# Mutating a nanobody against a DUF1488 domain

The surface this nanobody covered in the models took in a strand, the sides of two helices and a short loop. It belonged to a DUF1488 domain-containing protein from Hyphomicrobiales. Nothing here was tested at the bench: the structures and all effects on binding were model predictions.

Target sequence: MTIQFPNESRYYDAALHAVRFPGHDGAMDAPFFVDEDALKQIQPGTGSDEAGLLDAFDLSREKIHTAAARV

Starting nanobody: QVQLVESGGGSAQPGGSLRLSCAVSGSIFGSFSAGWFRQAPGKQRELVARIESTTGIKNYADSVKGRFTISRDNGWNTVYLQSNSLKPEDSAVYYCNVKIDFVGGLVSLHYWGQGTQVTVSS

Backbone model:
Amino acid sequence: MTIQFPNESRYYDAALHAVRFPGHDGAMDAPFFVDEDALKQIQPGTGSDEAGLLDAFDLSREKIHTAAARV
Amino acid sequence: QVQLVESGGGSAQPGGSLRLSCAVSGSIFGSFSAGWFRQAPGKQRELVARIESTTGIKNYADSVKGRFTISRDNGWNTVYLQSNSLKPEDSAVYYCNVKIDFVGGLVSLHYWGQGTQVTVSS
């Protein structure tokens, strides 16, 4: 089953230091996460604050969604 | 899916001990970590301890180092938090967490239990 990402929203999760984004498997939504370390690997120089992590996610959205679809 | 149920919470005196347990049901494949978070009223949920499945490396919040020990059984059916030398500031709802990593850790899923209350009298 391939996960799709029709909902392009994303949210900063302070407790996890991660960006949460919804994926859909045809039946229900599931919350996926990309943590700070992973975002800094794909977007070097990313700030550690909420705005920096959200910007890094937005710049790498297609790469992240493609990777998550294989879950 | 993964289901988590915490137990072992309750009341303690300062300097006392509690052992928290997290029953893990469901199938976990690949790289993951298990851990404990806590949340006191009016505060952000914070990491207390985590143990990595592949490396066995344990990490603790500075506020609990030397007092709390995370462990698990061989099959990862139960994750424990041995909480010694308890202080009033340790009072919180404690949550079990499992983080399952995919694509070399780029993307993850998180599972949470319902929480168990720990109250240390002042």

Numbering runs sequentially along each chain, with no antibody scheme. The nanobody's CDR3 made most of the contacts, including a salt bridge from K99 to target D35. In the framework, F37 and W112 rested on target L16, and R45 on target A15. Each mutation below was made in the nanobody, on the current lead, which at first was the starting design.

## L106Y and S108K

L106 sat against target I42 on a helix, and S108 made a backbone-to-backbone hydrogen bond with target F33 on the strand. This variant scored far below the start, and no reliable pose emerged. Either larger side chain could have crowded the interface, but the pair could not be separated.

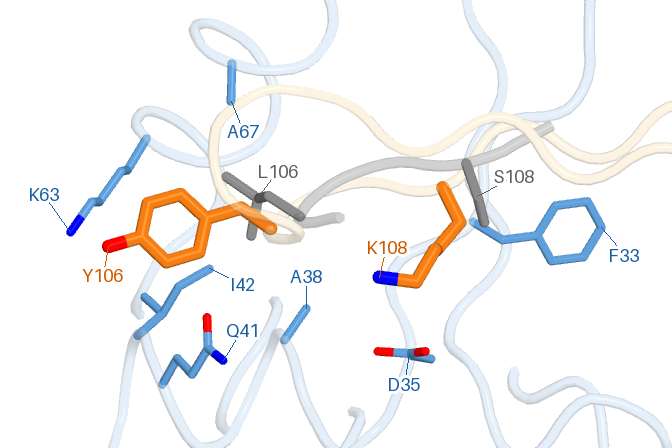
L106Y and S108K near target F33, D35, A38 and I42, with old side chains in gray, new ones in orange and target residues in blue. Only one of the repeated predictions is pictured each time, with dashes for its possible hydrogen bonds; the discussion ignores those that don't recur across predictions.

## L106S and L109T

These mutations replaced the leucines touching target I42 and F32, respectively. The variant ranked far lower than the start and could not be placed with confidence. Trading hydrophobic side chains for small polar ones probably cost packing, though either might have been responsible.

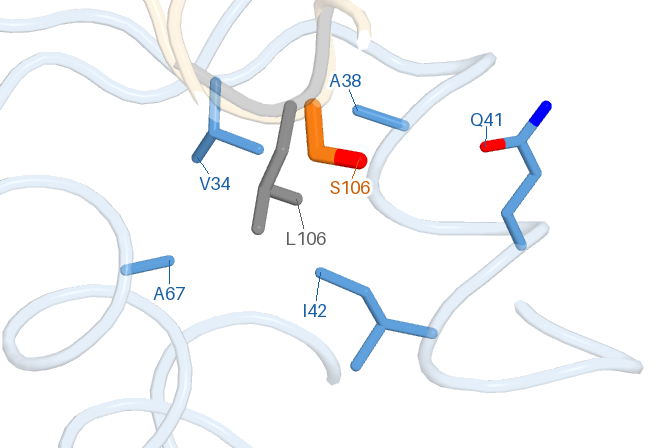
L106S beside target V34, A38, Q41, I42 and A67.

## F102V

F102 in CDR3 lay against V71, the target's last residue. With valine there, the design scored below the start. It still touched V71, and nanobody V107 picked up target F21, but the shorter side chain may have covered less hydrophobic surface.

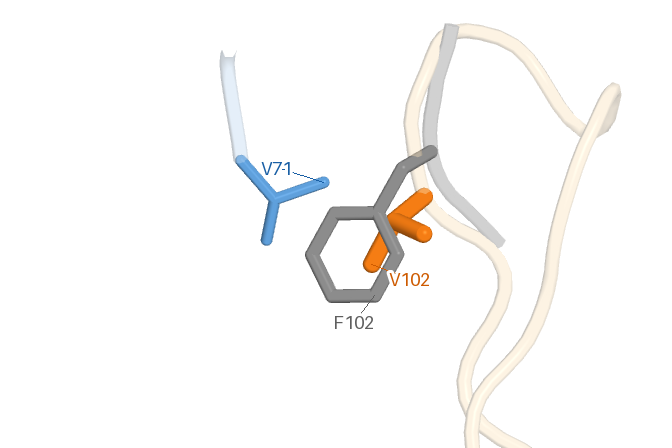
F102V next to target V71.

## F102L

Here the same phenylalanine, resting on target V71, became leucine. The variant ranked higher and became the current lead. L102 reached target F32 as well as V71, and nanobody V107 again gained target F21. Since that last contact also appeared with valine, the likelier explanation was leucine's own fit: longer than valine and more pliable than an aromatic ring.

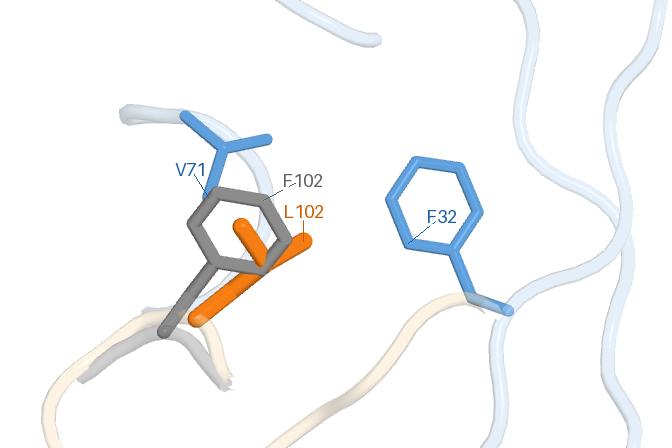
F102L with target F32 and V71.

## V103M

V103 in CDR3 leaned on target A67 in a helix. Methionine put the score far below the current lead's, with no dependable pose. A target alanine lets a partner come close to the helix backbone, so there may have been little room for a long side chain.

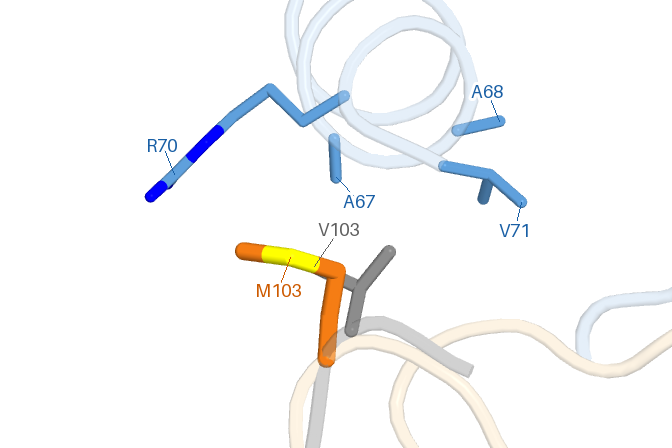
V103M near target A67, A68, R70 and V71.

## V107W

V107 in CDR3 contacted target F21 on a strand and A68 on a helix. The tryptophan variant ranked far lower and had no trustworthy pose. Its indole ring was probably too large for the space between them.

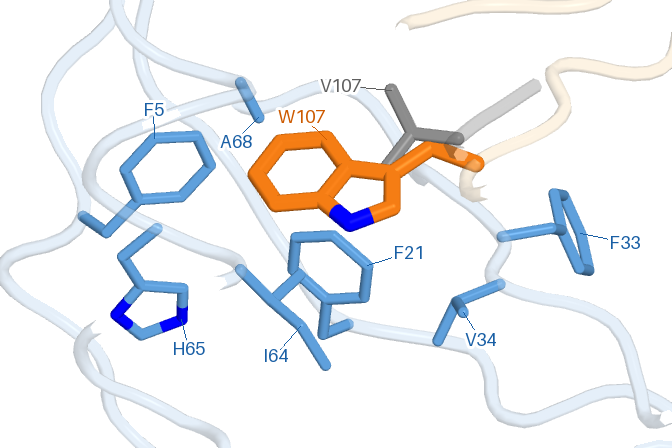
V107W laid onto the earlier design's pose, among target F5, F21, V34, I64 and A68.

## L109S

L109 in CDR3 rested on target F32. Serine scored above the current lead and was carried forward. S109 only grazed target P31 and F32, so its contacts did not explain the gain. Removing the leucine may have let the loop settle more comfortably.

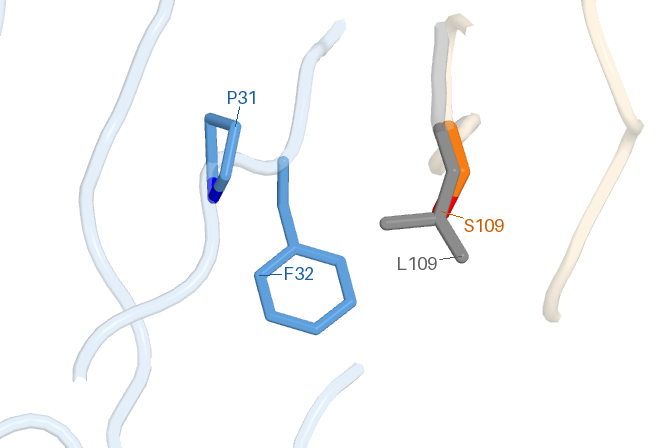
L109S beside target P31 and F32.

## V107I

By now V107 touched target F21, F32 and A68. Isoleucine ranked about level with the current lead, so valine stayed. I107 kept F21 and A68 but lost F32. The site appeared to tolerate an extra carbon on the same beta-branched shape, without benefiting from it.

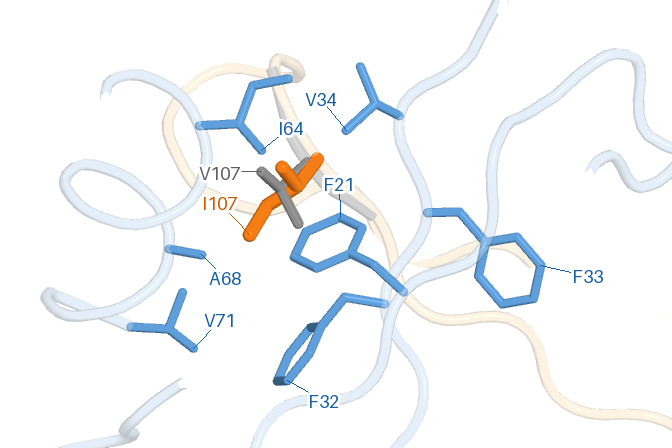
I107 in place of valine, near target F21, F32, V34 and A68.

## F29S and V103A

F29 in CDR1 had no consistent contact with the target, while V103 lay on target A67. Together these mutations ranked higher, and both entered the current lead. S29 made no lasting contact either, and A103 kept A67. A smaller residue might have seated the loop closer to the helix, but the contacts showed no clear cause, and neither mutation was tested alone.

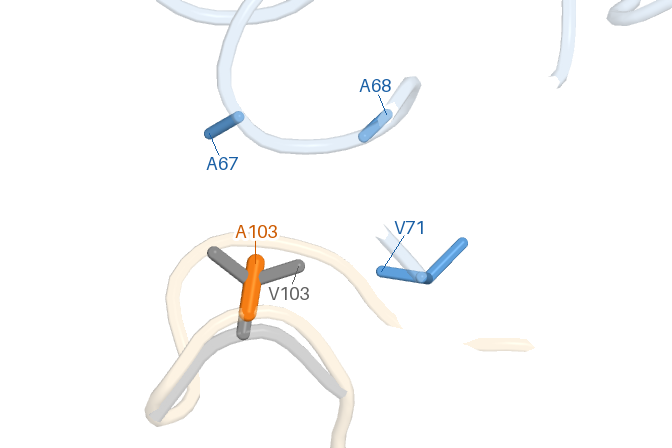
V103A facing target A67, A68 and V71.

## L106H and H110V

L106 met target I42, and H110 in CDR3 lay across target L16 and F33. The pair scored far below the current lead. V110 kept the histidine's partners, whereas H106 merely brushed target F33, V34, A38, Q41 and I42. That pointed toward lost packing at 106, without clearing H110V.

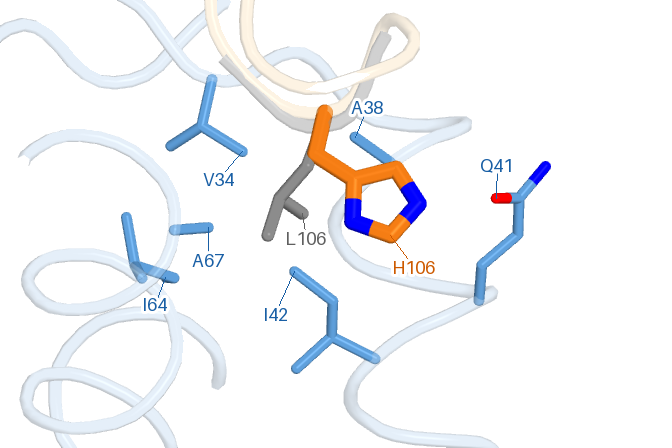
L106H near target V34, A38, Q41 and I42.

## G105V

G105 in CDR3 made only glancing contact with target A38. Valine ranked lower. Its contact with A38 was just as marginal, so the interface offered no explanation. Glycine can adopt backbone angles that valine resists, and the loop may have relied on that.

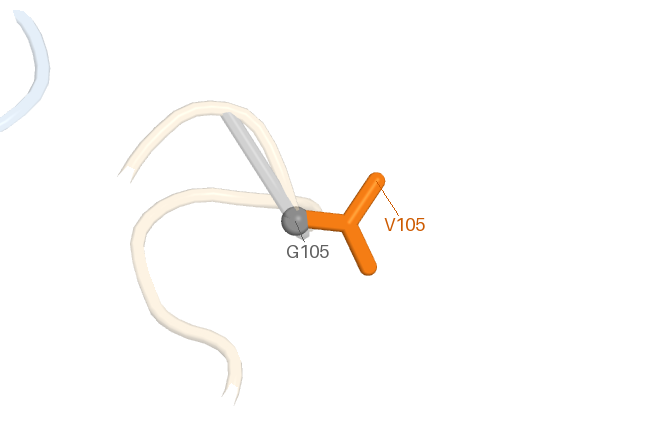
G105V, with no target residue close enough to be drawn.

## L102S

L102 spanned target F32 and V71. With serine, the variant fell far below the current lead. S102 had no stable contact, nanobody A103 lost target A67, and nanobody L106 gained target K63, I64 and A67. The loop seemed to shift once its hydrophobic anchor was gone, and the new contacts did not compensate.

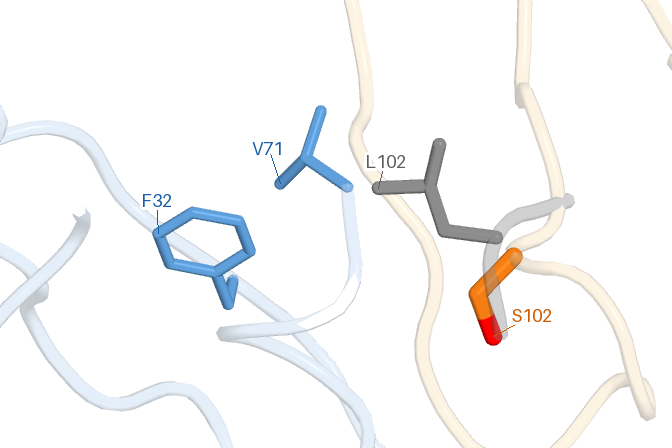
L102S with target F32 and V71.

## A103M

A103 sat on target A67. The methionine variant ranked far lower, although M103 touched target A67, A68, R70 and V71. As with V103M, the extra bulk probably kept the loop from seating properly. Touching more residues did not mean a better fit.

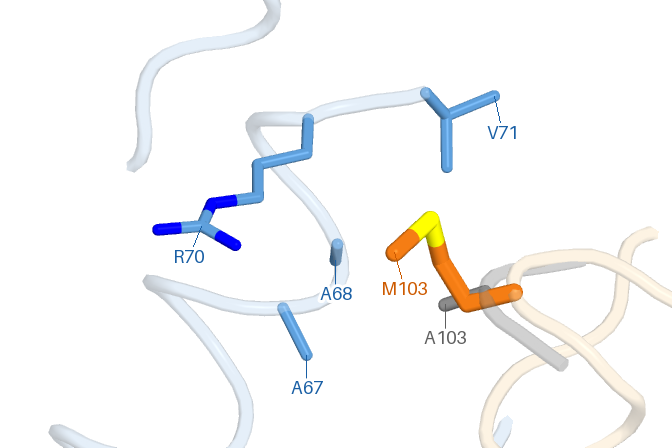
A103M alongside target A67, A68, R70 and V71.

## L106E

This time L106, the partner of target I42, was mutated alone. Glutamate scored far below the current lead. E106 contacted target A67 instead, and nanobody V107 lost target F32. A carboxylate is costly to bury against nonpolar residues, which likely disturbed the packing. The earlier variants with tyrosine, serine or histidine here were consistent with a preference for leucine, though each carried a second mutation.

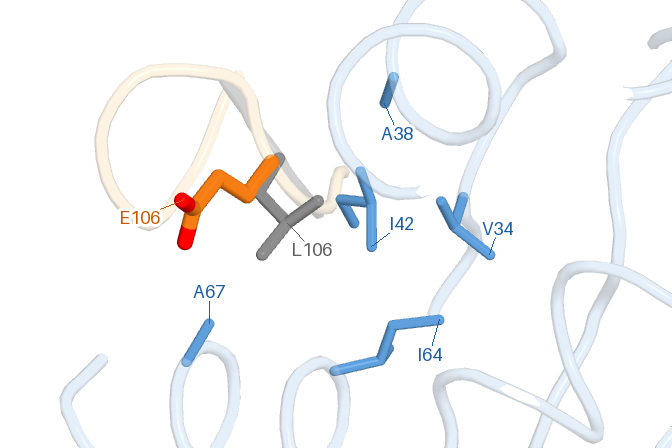
L106E near target V34, A38, I42, I64 and A67.

## V107L

V107 was nestled against target F21, F32 and A68. Leucine ranked lower than the current lead. L107 kept F21 and A68 but exchanged F32 for target V34. Isoleucine had also lost F32 with no penalty, so shape was the likelier cause: valine and isoleucine branch next to the backbone and favor an extended conformation, while leucine branches farther out.

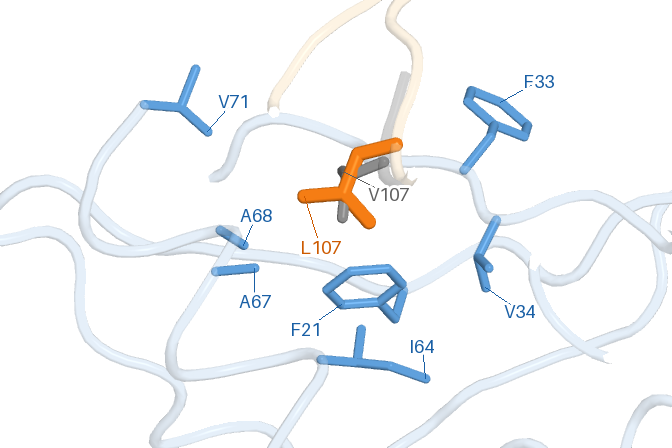
V107L among target F21, F33, V34, I64 and A68.

## V107P

Proline replaced the same valine, which contacted target F21, F32 and A68. The score came out far below the current lead's, and the pose was uncertain. Proline restricts the backbone and lacks an amide hydrogen, so it may have distorted the segment where neighboring S108 paired with target F33.

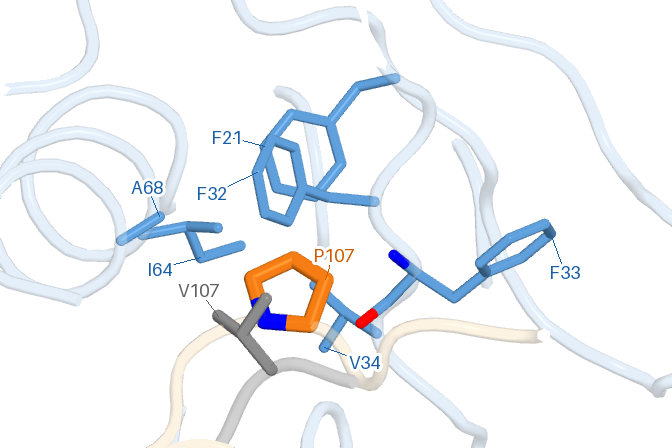
V107P laid onto the earlier design's pose, near target F21, F32, F33 and A68.

## G105P

G105, which skimmed target A38, became proline. This variant ranked lower. P105 still only skimmed A38, while nanobody L106 gained target I64 and nanobody V107 lost target F21. Those shifts suggested a reshaped loop, in keeping with a need for glycine's flexibility.

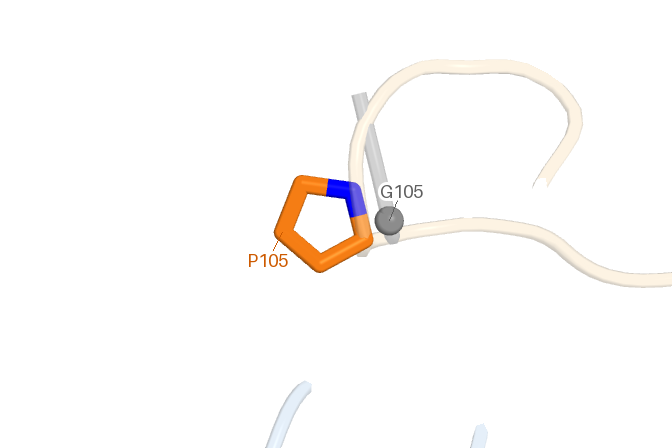
G105P, with no target residue near enough to appear.

## The final design

The best design carried F29S, F102L, V103A and L109S. It ranked far higher than the start, and its interface was predicted with confidence.

Final sequence: QVQLVESGGGSAQPGGSLRLSCAVSGSISGSFSAGWFRQAPGKQRELVARIESTTGIKNYADSVKGRFTISRDNGWNTVYLQSNSLKPEDSAVYYCNVKIDLAGGLVSSHYWGQGTQVTVSS

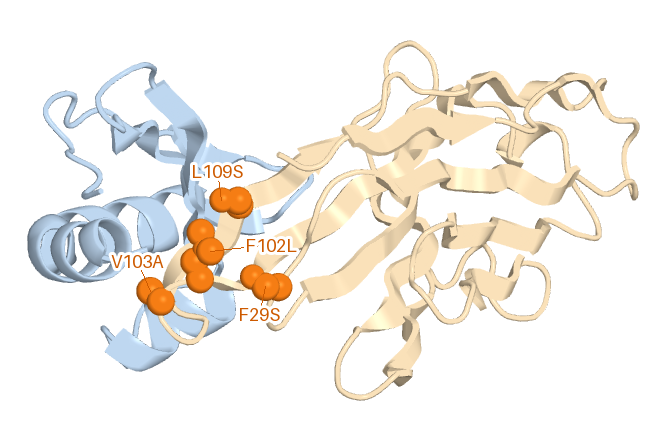
The whole final complex, with the target in pale blue, the nanobody in pale orange and side chains that differ from the start as orange spheres.

## What this target wanted from a binder

The predictions favored a CDR3 with modestly sized hydrophobic side chains, each matched to its site. Leucine did best at nanobody position 102, across target F32 and V71, and no variant that replaced L106 on target I42 held up. Position 107 preferred valine or isoleucine against target F21 and A68. Position 103 suited a small residue facing target A67, although alanine's gain came together with F29S. Glycine was favored at 105, and serine over leucine at 109.

The modelled interface also kept the K99 salt bridge to target D35, the S108 backbone bond to target F33, H110 on target L16 and F33, and the framework contacts of F37, R45 and W112 with target A15 and L16. None of these nanobody residues was mutated alone, so their side-chain preferences remained open.

The models argued against a short or polar residue at 102, methionine at 103, valine or proline at 105, a negative charge at 106, and tryptophan, proline or, less severely, leucine at 107.